# Shaping a minibinder against an anti-sigma factor antagonist

A lone glycine, set in a loop between helices, marked an otherwise helical site on the target, an anti-sigma factor antagonist.

The target sequence: MTQPDAPISGDPLSLATTGDASSPLITLAGDLDYETAPRLLTSVGELDVPPGATVTLDLSGVRFFDSGGINALLRARTALQDRGAELAVRRLSPVVERIFRITGLDTVLVPGTSAGTESGEDPTAG

The starting minibinder, 65 residues long: SPEERAARRAREAAEIISKFIRESDDKENALILFKLLQQLLENAPPEAVPDVARIFEEDKAYLEQ

Backbone model:
Amino acid sequence: MTQPDAPISGDPLSLATTGDASSPLITLAGDLDYETAPRLLTSVGELDVPPGATVTLDLSGVRFFDSGGINALLRARTALQDRGAELAVRRLSPVVERIFRITGLDTVLVPGTSAGTESGEDPTAG
Amino acid sequence: SPEERAARRAREAAEIISKFIRESDDKENALILFKLLQQLLENAPPEAVPDVARIFEEDKAYLEQ
């Protein structure tokens, strides 16, 4: 049965920023695509981060993710790099995880995750 | 079979990465994706290499325009 807080039909993407100035965390929920990408880019642009900061995205709540979402993540990374900061990704929903694994984007955006480096020796495969 | 499944996955991955390269409106982003395509080709199972290599060469030419 659908719960009241699950069917939020009027807000395709929600963003919440937490953490401190040198390590902000943006938690996303909903659809990350070309239509919603500007909301992510605006949120990143509004951060007051010092050089050397790492901005982390939690994508565990992302239910829809396509090429627009990938472009948004890469543009956000470039915008932060231009300011001397870095973008990282912390958690992936199943739909995002599949695309990251297929493309290898986890090797670029998820520090400490190297495709194939620990395969066969990693007890947490899966 | 495991070989068919691995080859199929490699071809699908190359097609997805290539689609993202072609849809990117930012050349730096497309080059990041192209590096990932190169890594995919280097690790591709032998049965997928012809298809993945073709995609790689087409995207290389596209990016060099």
């Amino acid at each position: 049965m659908t719960q009241p807080d699950a069917p939020i039909s009027g807000d395709p993407l929600s963003l919440a920023t937490t953490g401190d100035a040198s390590s902000p965390l943006i938690t996303l929920a909903g659809d990350l695509d070309y239509e919603t990408a500007p909301r992510l880019l605006t949120s990143v642009g509004e951060l007051d981060v010092p050089p050397g900061a790492t901005v982390t995205l939690d994508l565990s709540g992302v239910r829809f993710f396509d090429s627009g979402g990938i472009n948004a993540l890469l543009r956000a990374r470039t915008a932060l790099q231009d300011r001397g900061a870095e973008l990282a990704v912390r958690r992936l929903s199943p739909v995002v995880e599949r695309i990251f694994r297929i493309t290898g984007l986890d090797t670029v955006l998820v520090p400490g995750t190297s495709a194939g480096t620990e395969s066969g020796e990693d007890p947490t495969a899966g | 079979s495991p070989e068919e499944r691995a080859a199929r996955r490699a071809r699908e991955a190359a097609e997805i990465i290539s689609k993202f390269i072609r849809e990117s409106d930012d050349k730096e982003n497309a080059l990041i994706l192209f590096k990932l395509l190169q890594q995919l080709l280097e690790n591709a199972p032998p049965e997928a290499v012809p298809d993945v290599a073709r995609i790689f060469e087409e995207d290389k030419a596209y990016l060099e325009q």

All structures and effects on binding described here were computed, not measured.

In the starting model, the binder's first helix lay against target Ser67, Ile70, Ile99, Ile102 and Thr103. Its second helix covered the glycine, Gly104, along with target Leu74, Leu105 and Val108. Each trial mutated the current lead, meaning the best design so far, and was compared with it.

## 1. Alanine 13 to methionine, glutamate 23 to phenylalanine

In this binder, changing alanine 13 to methionine and glutamate 23 to phenylalanine was predicted to reduce binding. On the first helix, Ala13 had rested against target Ile102, and Glu23 had hydrogen-bonded to target Ser67. The variant could not be placed reliably, so crowding by methionine and loss of that bond both remained possible causes. Neither mutation was kept.

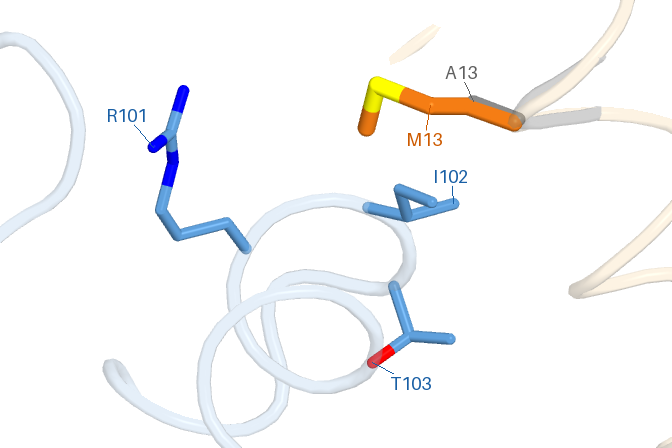
Alanine 13 to methionine, overlaid on the earlier pose near target Arg101, Ile102 and Thr103, with the old side chain gray, the new one orange and target residues blue. The close-ups each come from a single predicted structure, whose polar contacts are dashed; the text follows the consensus of the predictions, so the two can differ.

## 2. Asparagine 29 to aspartate

The asparagine 29 to aspartate variant was expected to lose much of its affinity and was dropped. Asn29, on the binder's second helix, had hydrogen-bonded to target Asn71 and leaned on Leu74. No dependable pose emerged, but aspartate replaces a hydrogen-bond donor with a negative charge, which may have been costly to bury.

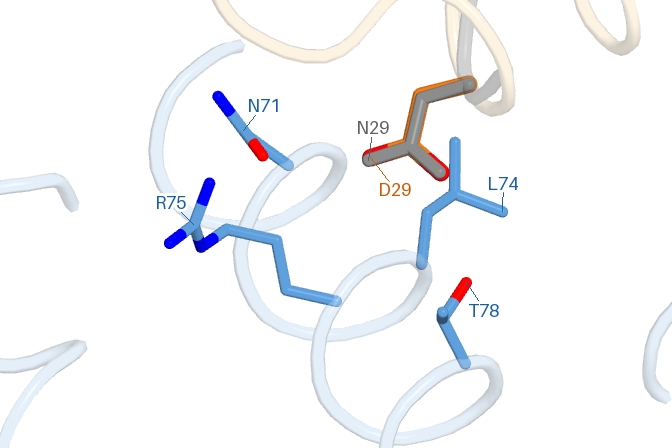
Asparagine 29 to aspartate, overlaid on the earlier pose beside target Asn71, Leu74, Arg75 and Thr78.

## 3. Leucine 36 to tryptophan

Computed against the current lead, leucine 36 to tryptophan was strongly negative for binding, so leucine stayed. From the second helix, it had nestled against target Gly104, Leu105 and Val108. The variant's placement was uncertain, though a rigid double ring was plausibly too large to sit so near the target's backbone.

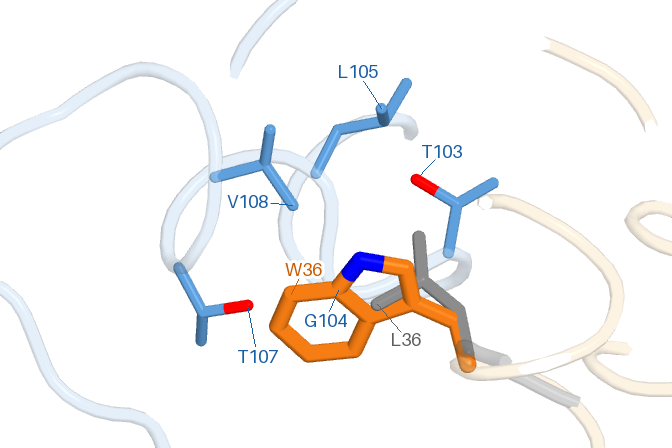
Leucine 36 to tryptophan, overlaid on the earlier pose near target Gly104, Leu105 and Val108.

## 4. Alanine 13 to valine, leucine 36 to proline

Changing alanine 13 to valine and leucine 36 to proline sharply reduced predicted binding, and both were discarded. Binder Ala13 had met target Ile102, while Leu36 had covered the target's Gly104 patch. Proline tends to break helices and valine suits them less than alanine, but without a trustworthy pose neither could be singled out.

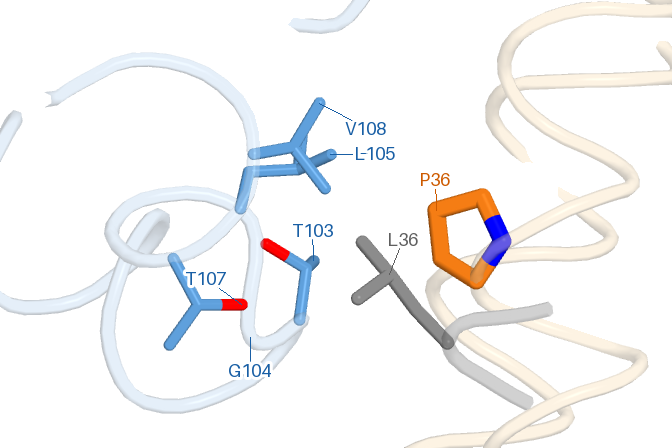
Leucine 36 to proline, with target Gly104, Leu105 and Val108.

## 5. Isoleucine 17 to leucine, asparagine 29 to aspartate

The variant combining isoleucine 17 to leucine with asparagine 29 to aspartate had far lower modelled affinity and was set aside. Ile17, on the first helix, had touched target Thr103; the new contacts could not be established. Aspartate 29 alone had caused a large setback in trial 2, so this result said little about the leucine.

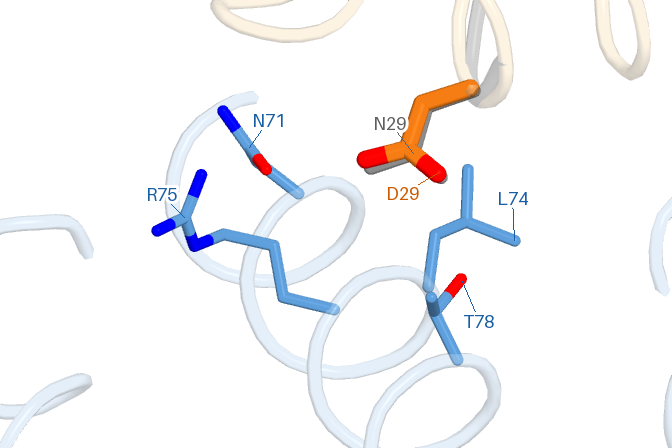
Asparagine 29 to aspartate, superimposed on the earlier pose with target Asn71, Leu74, Arg75 and Thr78.

## 6. Asparagine 29 to phenylalanine

The computed effect of asparagine 29 to phenylalanine was strongly negative for binding, leaving the starting design as the current lead. No convincing pose was found. Phenylalanine, like aspartate, could not donate a side-chain hydrogen bond to target Asn71, suggesting that this position suited a compact, neutral, polar residue.

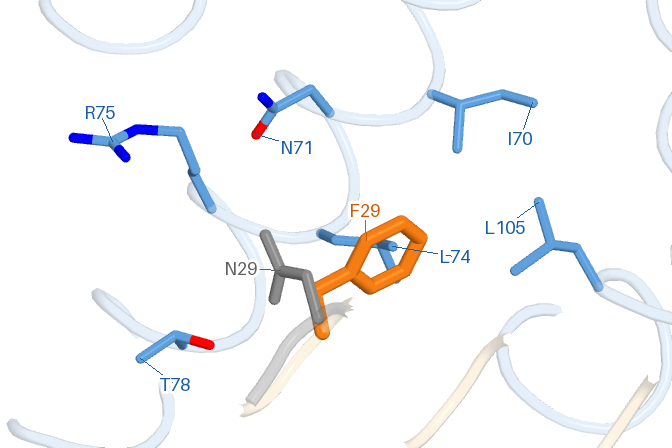
Asparagine 29 to phenylalanine, overlaid on the earlier pose among target Ile70, Asn71, Leu74 and Thr78.

## 7. Arginine 9 to aspartate, isoleucine 17 to leucine

Changing arginine 9 to aspartate and isoleucine 17 to leucine was predicted to boost binding greatly, and both entered the current lead. Arg9, on the first helix, had made no lasting target contact, whereas Asp9 formed a salt bridge with target Arg98 and rested on Ile102. Binder Leu17 preserved the contact with target Thr103. Nearby, binder Glu12 gained packing against target Ile102, as did binder Ala13 and Ile16 against Thr103.

Reversing the charge probably turned repulsion from Arg98 into attraction, while leucine's different branching may have helped the helix settle. Because the mutations arrived together, the credit belonged to the pair.

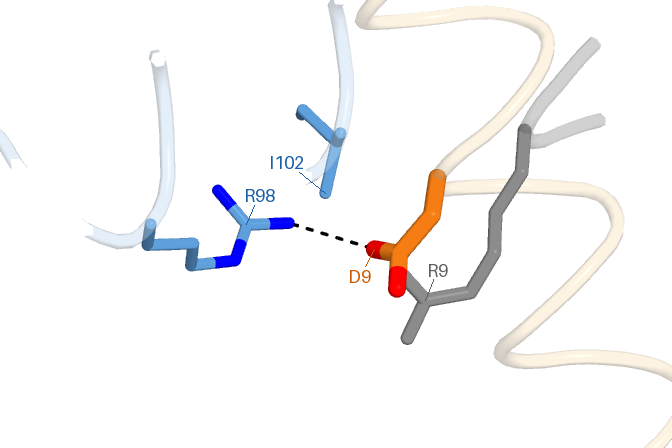
Arginine 9 to aspartate, with target Arg98 and Ile102.

## 8. Leucine 36 to phenylalanine, leucine 40 to methionine

The variant with leucine 36 to phenylalanine and leucine 40 to methionine was expected to lose a great deal of affinity and was rejected. Binder Phe36 still met target Gly104, Leu105 and Val108. Further along the second helix, Met40 reached target Thr103, where Leu40 had only grazed Ile102. Binder Phe20 gained contact with target Asp66, but binder Ile32 came away from target Val108, hinting that the new side chains had displaced the helix.

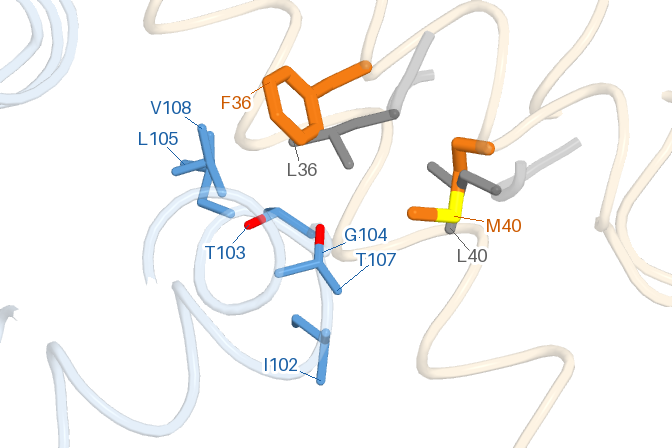
Leucine 36 to phenylalanine and leucine 40 to methionine, with target Ile102, Thr103, Gly104, Leu105 and Val108.

## 9. Phenylalanine 20 to alanine

Computed against the current lead, phenylalanine 20 to alanine was positive for binding and was carried forward. The ring, on the first helix, had lain against target Ser67, Ile70 and Leu105. Alanine retained Ser67 and Ile70, and its backbone hydrogen-bonded to target Asn71. The smaller residue may have allowed a closer approach, outweighing the loss of binder Ile16's packing against target Thr103 and binder Ser24's hydrogen bond to Asn71.

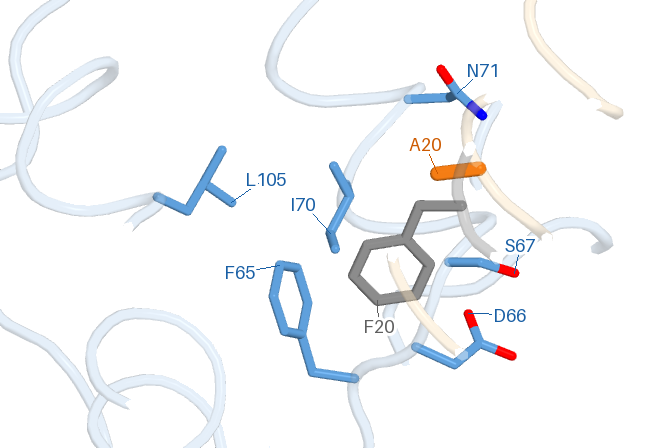
Phenylalanine 20 to alanine, with target Ser67, Ile70, Asn71 and Leu105.

## 10. Alanine 20 to threonine, glutamate 23 to asparagine

Changing alanine 20 to threonine and glutamate 23 to asparagine did not appreciably alter predicted binding, so the current lead stood. Binder Thr20 lay against target Ile70 and Asn71 without the backbone hydrogen bond. Position 23 traded its bond to target Ser67 for packing and a hydrogen bond with Tyr34, and binder Ile16 regained target Thr103. Gains and losses apparently balanced.

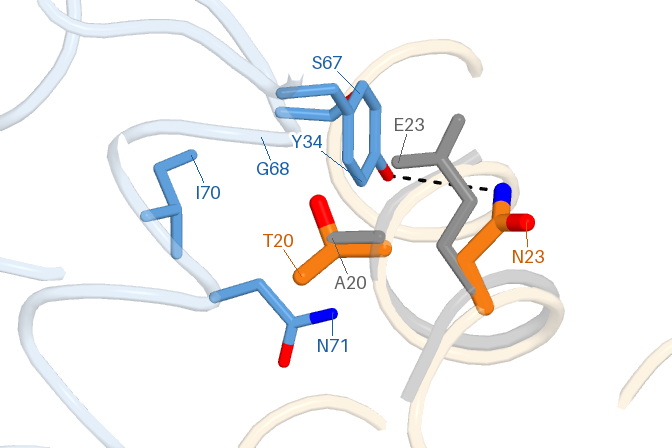
Alanine 20 to threonine and glutamate 23 to asparagine, with target Tyr34, Ser67, Ile70 and Asn71.

## 11. Serine 24 to threonine

The serine 24 to threonine variant was expected to keep roughly the same affinity and was not adopted. Either residue, in the binder's loop, merely brushed target Asn71, so the extra methyl group seemingly had little to engage.

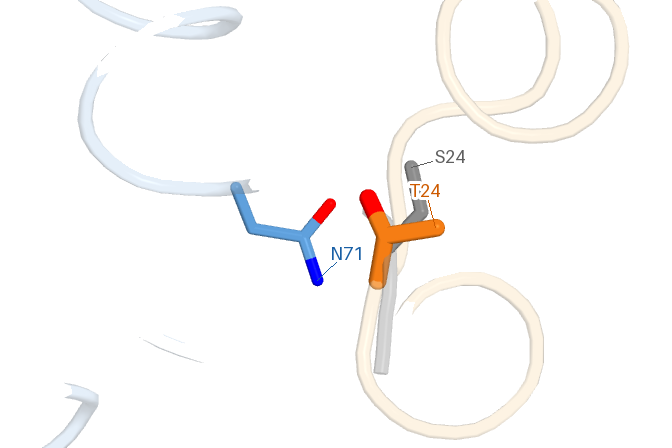
Serine 24 to threonine, beside target Asn71.

## 12. Isoleucine 16 to leucine

The computed outcome of isoleucine 16 to leucine was essentially flat for binding, and isoleucine remained. From the first helix it had skimmed target Ser67, Ile70, Ile99 and Thr103, while leucine settled against Asp66 and Ile99. These equally sized hydrophobic residues appeared interchangeable here.

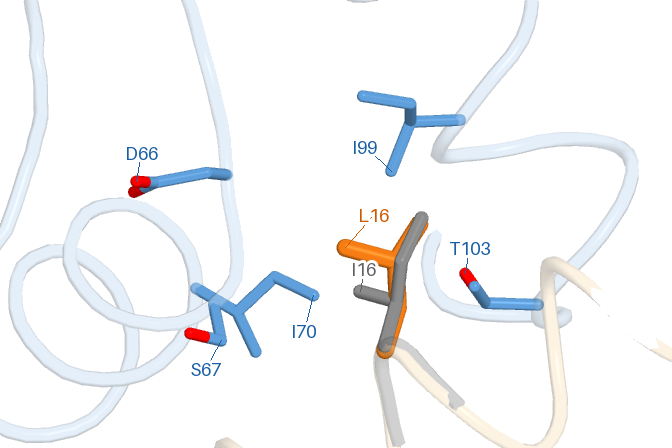
Isoleucine 16 to leucine, with target Asp66, Ser67, Ile70, Ile99 and Thr103.

## 13. Aspartate 26 to histidine

In this binder, aspartate 26 to histidine left predicted binding about the same and was not retained. Asp26, in the loop, had scarcely reached target Thr78, whereas histidine lay against both Arg75 and Thr78. Added packing at the edge of the site was apparently worth little.

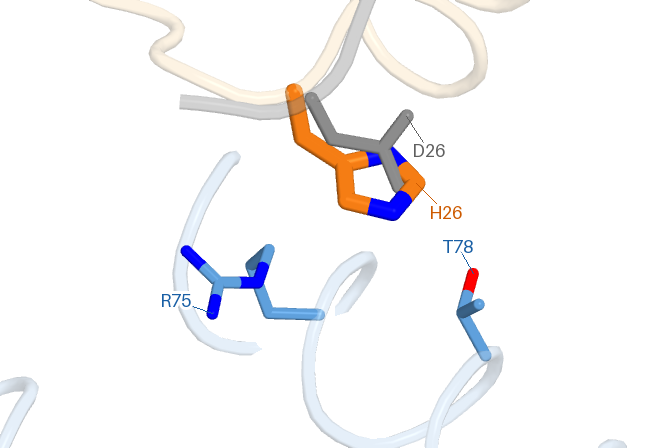
Aspartate 26 to histidine, with target Arg75 and Thr78.

## 14. Leucine 36 to lysine

The leucine 36 to lysine variant roughly matched the current lead in modelled affinity and did not replace it. Lysine held on to target Gly104 and Val108, gave up Leu105 and hydrogen-bonded to Thr107. Binder Leu17 and Leu33 picked up Leu105, and binder Ile16 met target Ile99. Unlike the rings tried here, lysine's slender, flexible chain could presumably imitate leucine while directing its charge toward a polar partner.

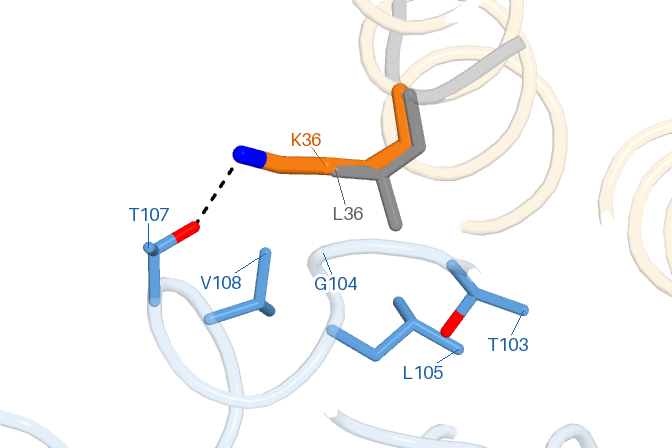
Leucine 36 to lysine, with target Gly104, Leu105, Thr107 and Val108.

## 15. Glutamate 12 to aspartate, alanine 13 to leucine

Computed together, glutamate 12 to aspartate and alanine 13 to leucine were strongly negative for binding and were discarded. Glu12, on the first helix, had formed a salt bridge with target Arg98 and touched Ile102; the shorter aspartate sustained neither interaction. Binder Leu13 added target Ile99 to alanine's contacts with Ile102 and Thr103. This trial alone could not apportion the loss.

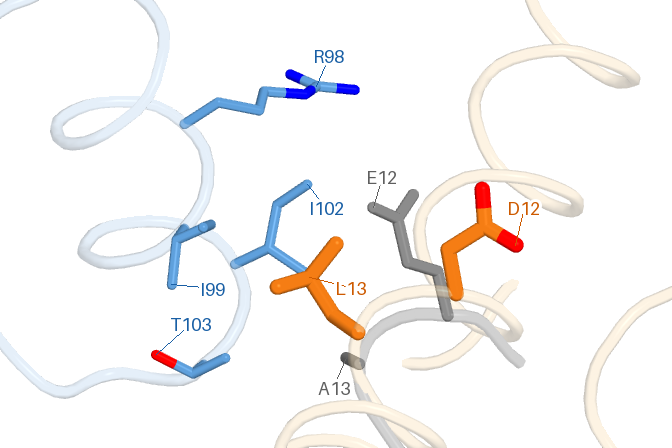
Glutamate 12 to aspartate and alanine 13 to leucine, with target Arg98, Ile99, Ile102 and Thr103.

## 16. Alanine 13 to leucine

By itself, alanine 13 to leucine reduced predicted binding, so alanine stayed. Leucine again reached target Ile99, but binder Glu12 lost its packing against target Ile102, perhaps through crowding. The drop was smaller than in trial 15, implying that shortening Glu12 had done additional harm there.

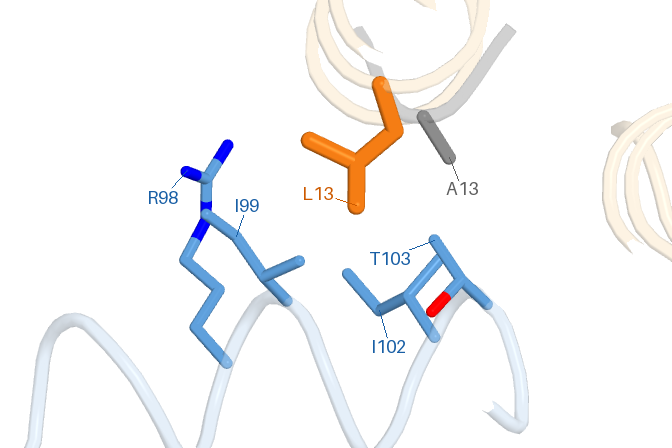
Alanine 13 to leucine, with target Arg98, Ile99, Ile102 and Thr103.

## 17. Aspartate 9 to glutamate

The aspartate 9 to glutamate variant was expected to keep about the affinity of the current lead, which stayed in place. Both acids paired with target Arg98 and rested on Ile102, suggesting that charge mattered more than length at this position.

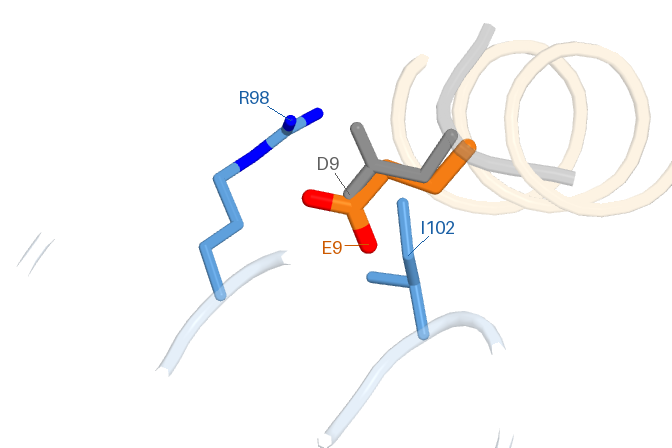
Aspartate 9 to glutamate, with target Arg98 and Ile102.

## What the target wanted from a binder

The best design came from trial 9 and far surpassed the start in predicted binding. It carried arginine 9 to aspartate, isoleucine 17 to leucine and phenylalanine 20 to alanine, and its interface was modelled with confidence.

Its sequence: SPEERAARDAREAAEILSKAIRESDDKENALILFKLLQQLLENAPPEAVPDVARIFEEDKAYLEQ

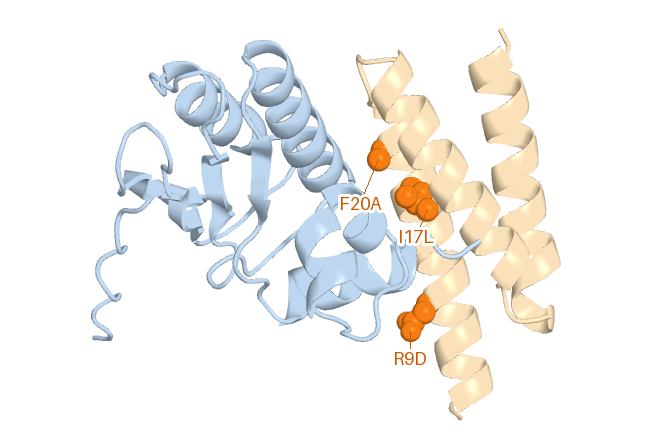
The final complex, with the target pale blue, the binder pale orange and side chains that differ from the start as orange spheres.

On the binder's first helix, the predictions favored acids facing target Arg98: aspartate or glutamate at position 9, and the longer glutamate at 12. They preferred alanine at 13, against target Ile102 and Thr103, and a small residue at 20, beside target Ile70 and Asn71. Leucine at 17 was supported only together with the acid at 9.

On the second helix, they favored asparagine at 29, which in the final model hydrogen-bonded to target Thr78 and the backbone of Leu74, and leucine or lysine at 36, over target Gly104. Binder Ile32 and Leu33 supplied hydrophobic packing, and the loop's Asp25 paired with target Arg75, though none of these was varied. Binder positions 16, 24 and 26 tolerated the substitutions tried.

The predictions argued against bulk at 13 or 20, a shortened acid at 12, aspartate or phenylalanine at 29, and tryptophan at 36, where phenylalanine and proline, tested only alongside other mutations, were also suspect.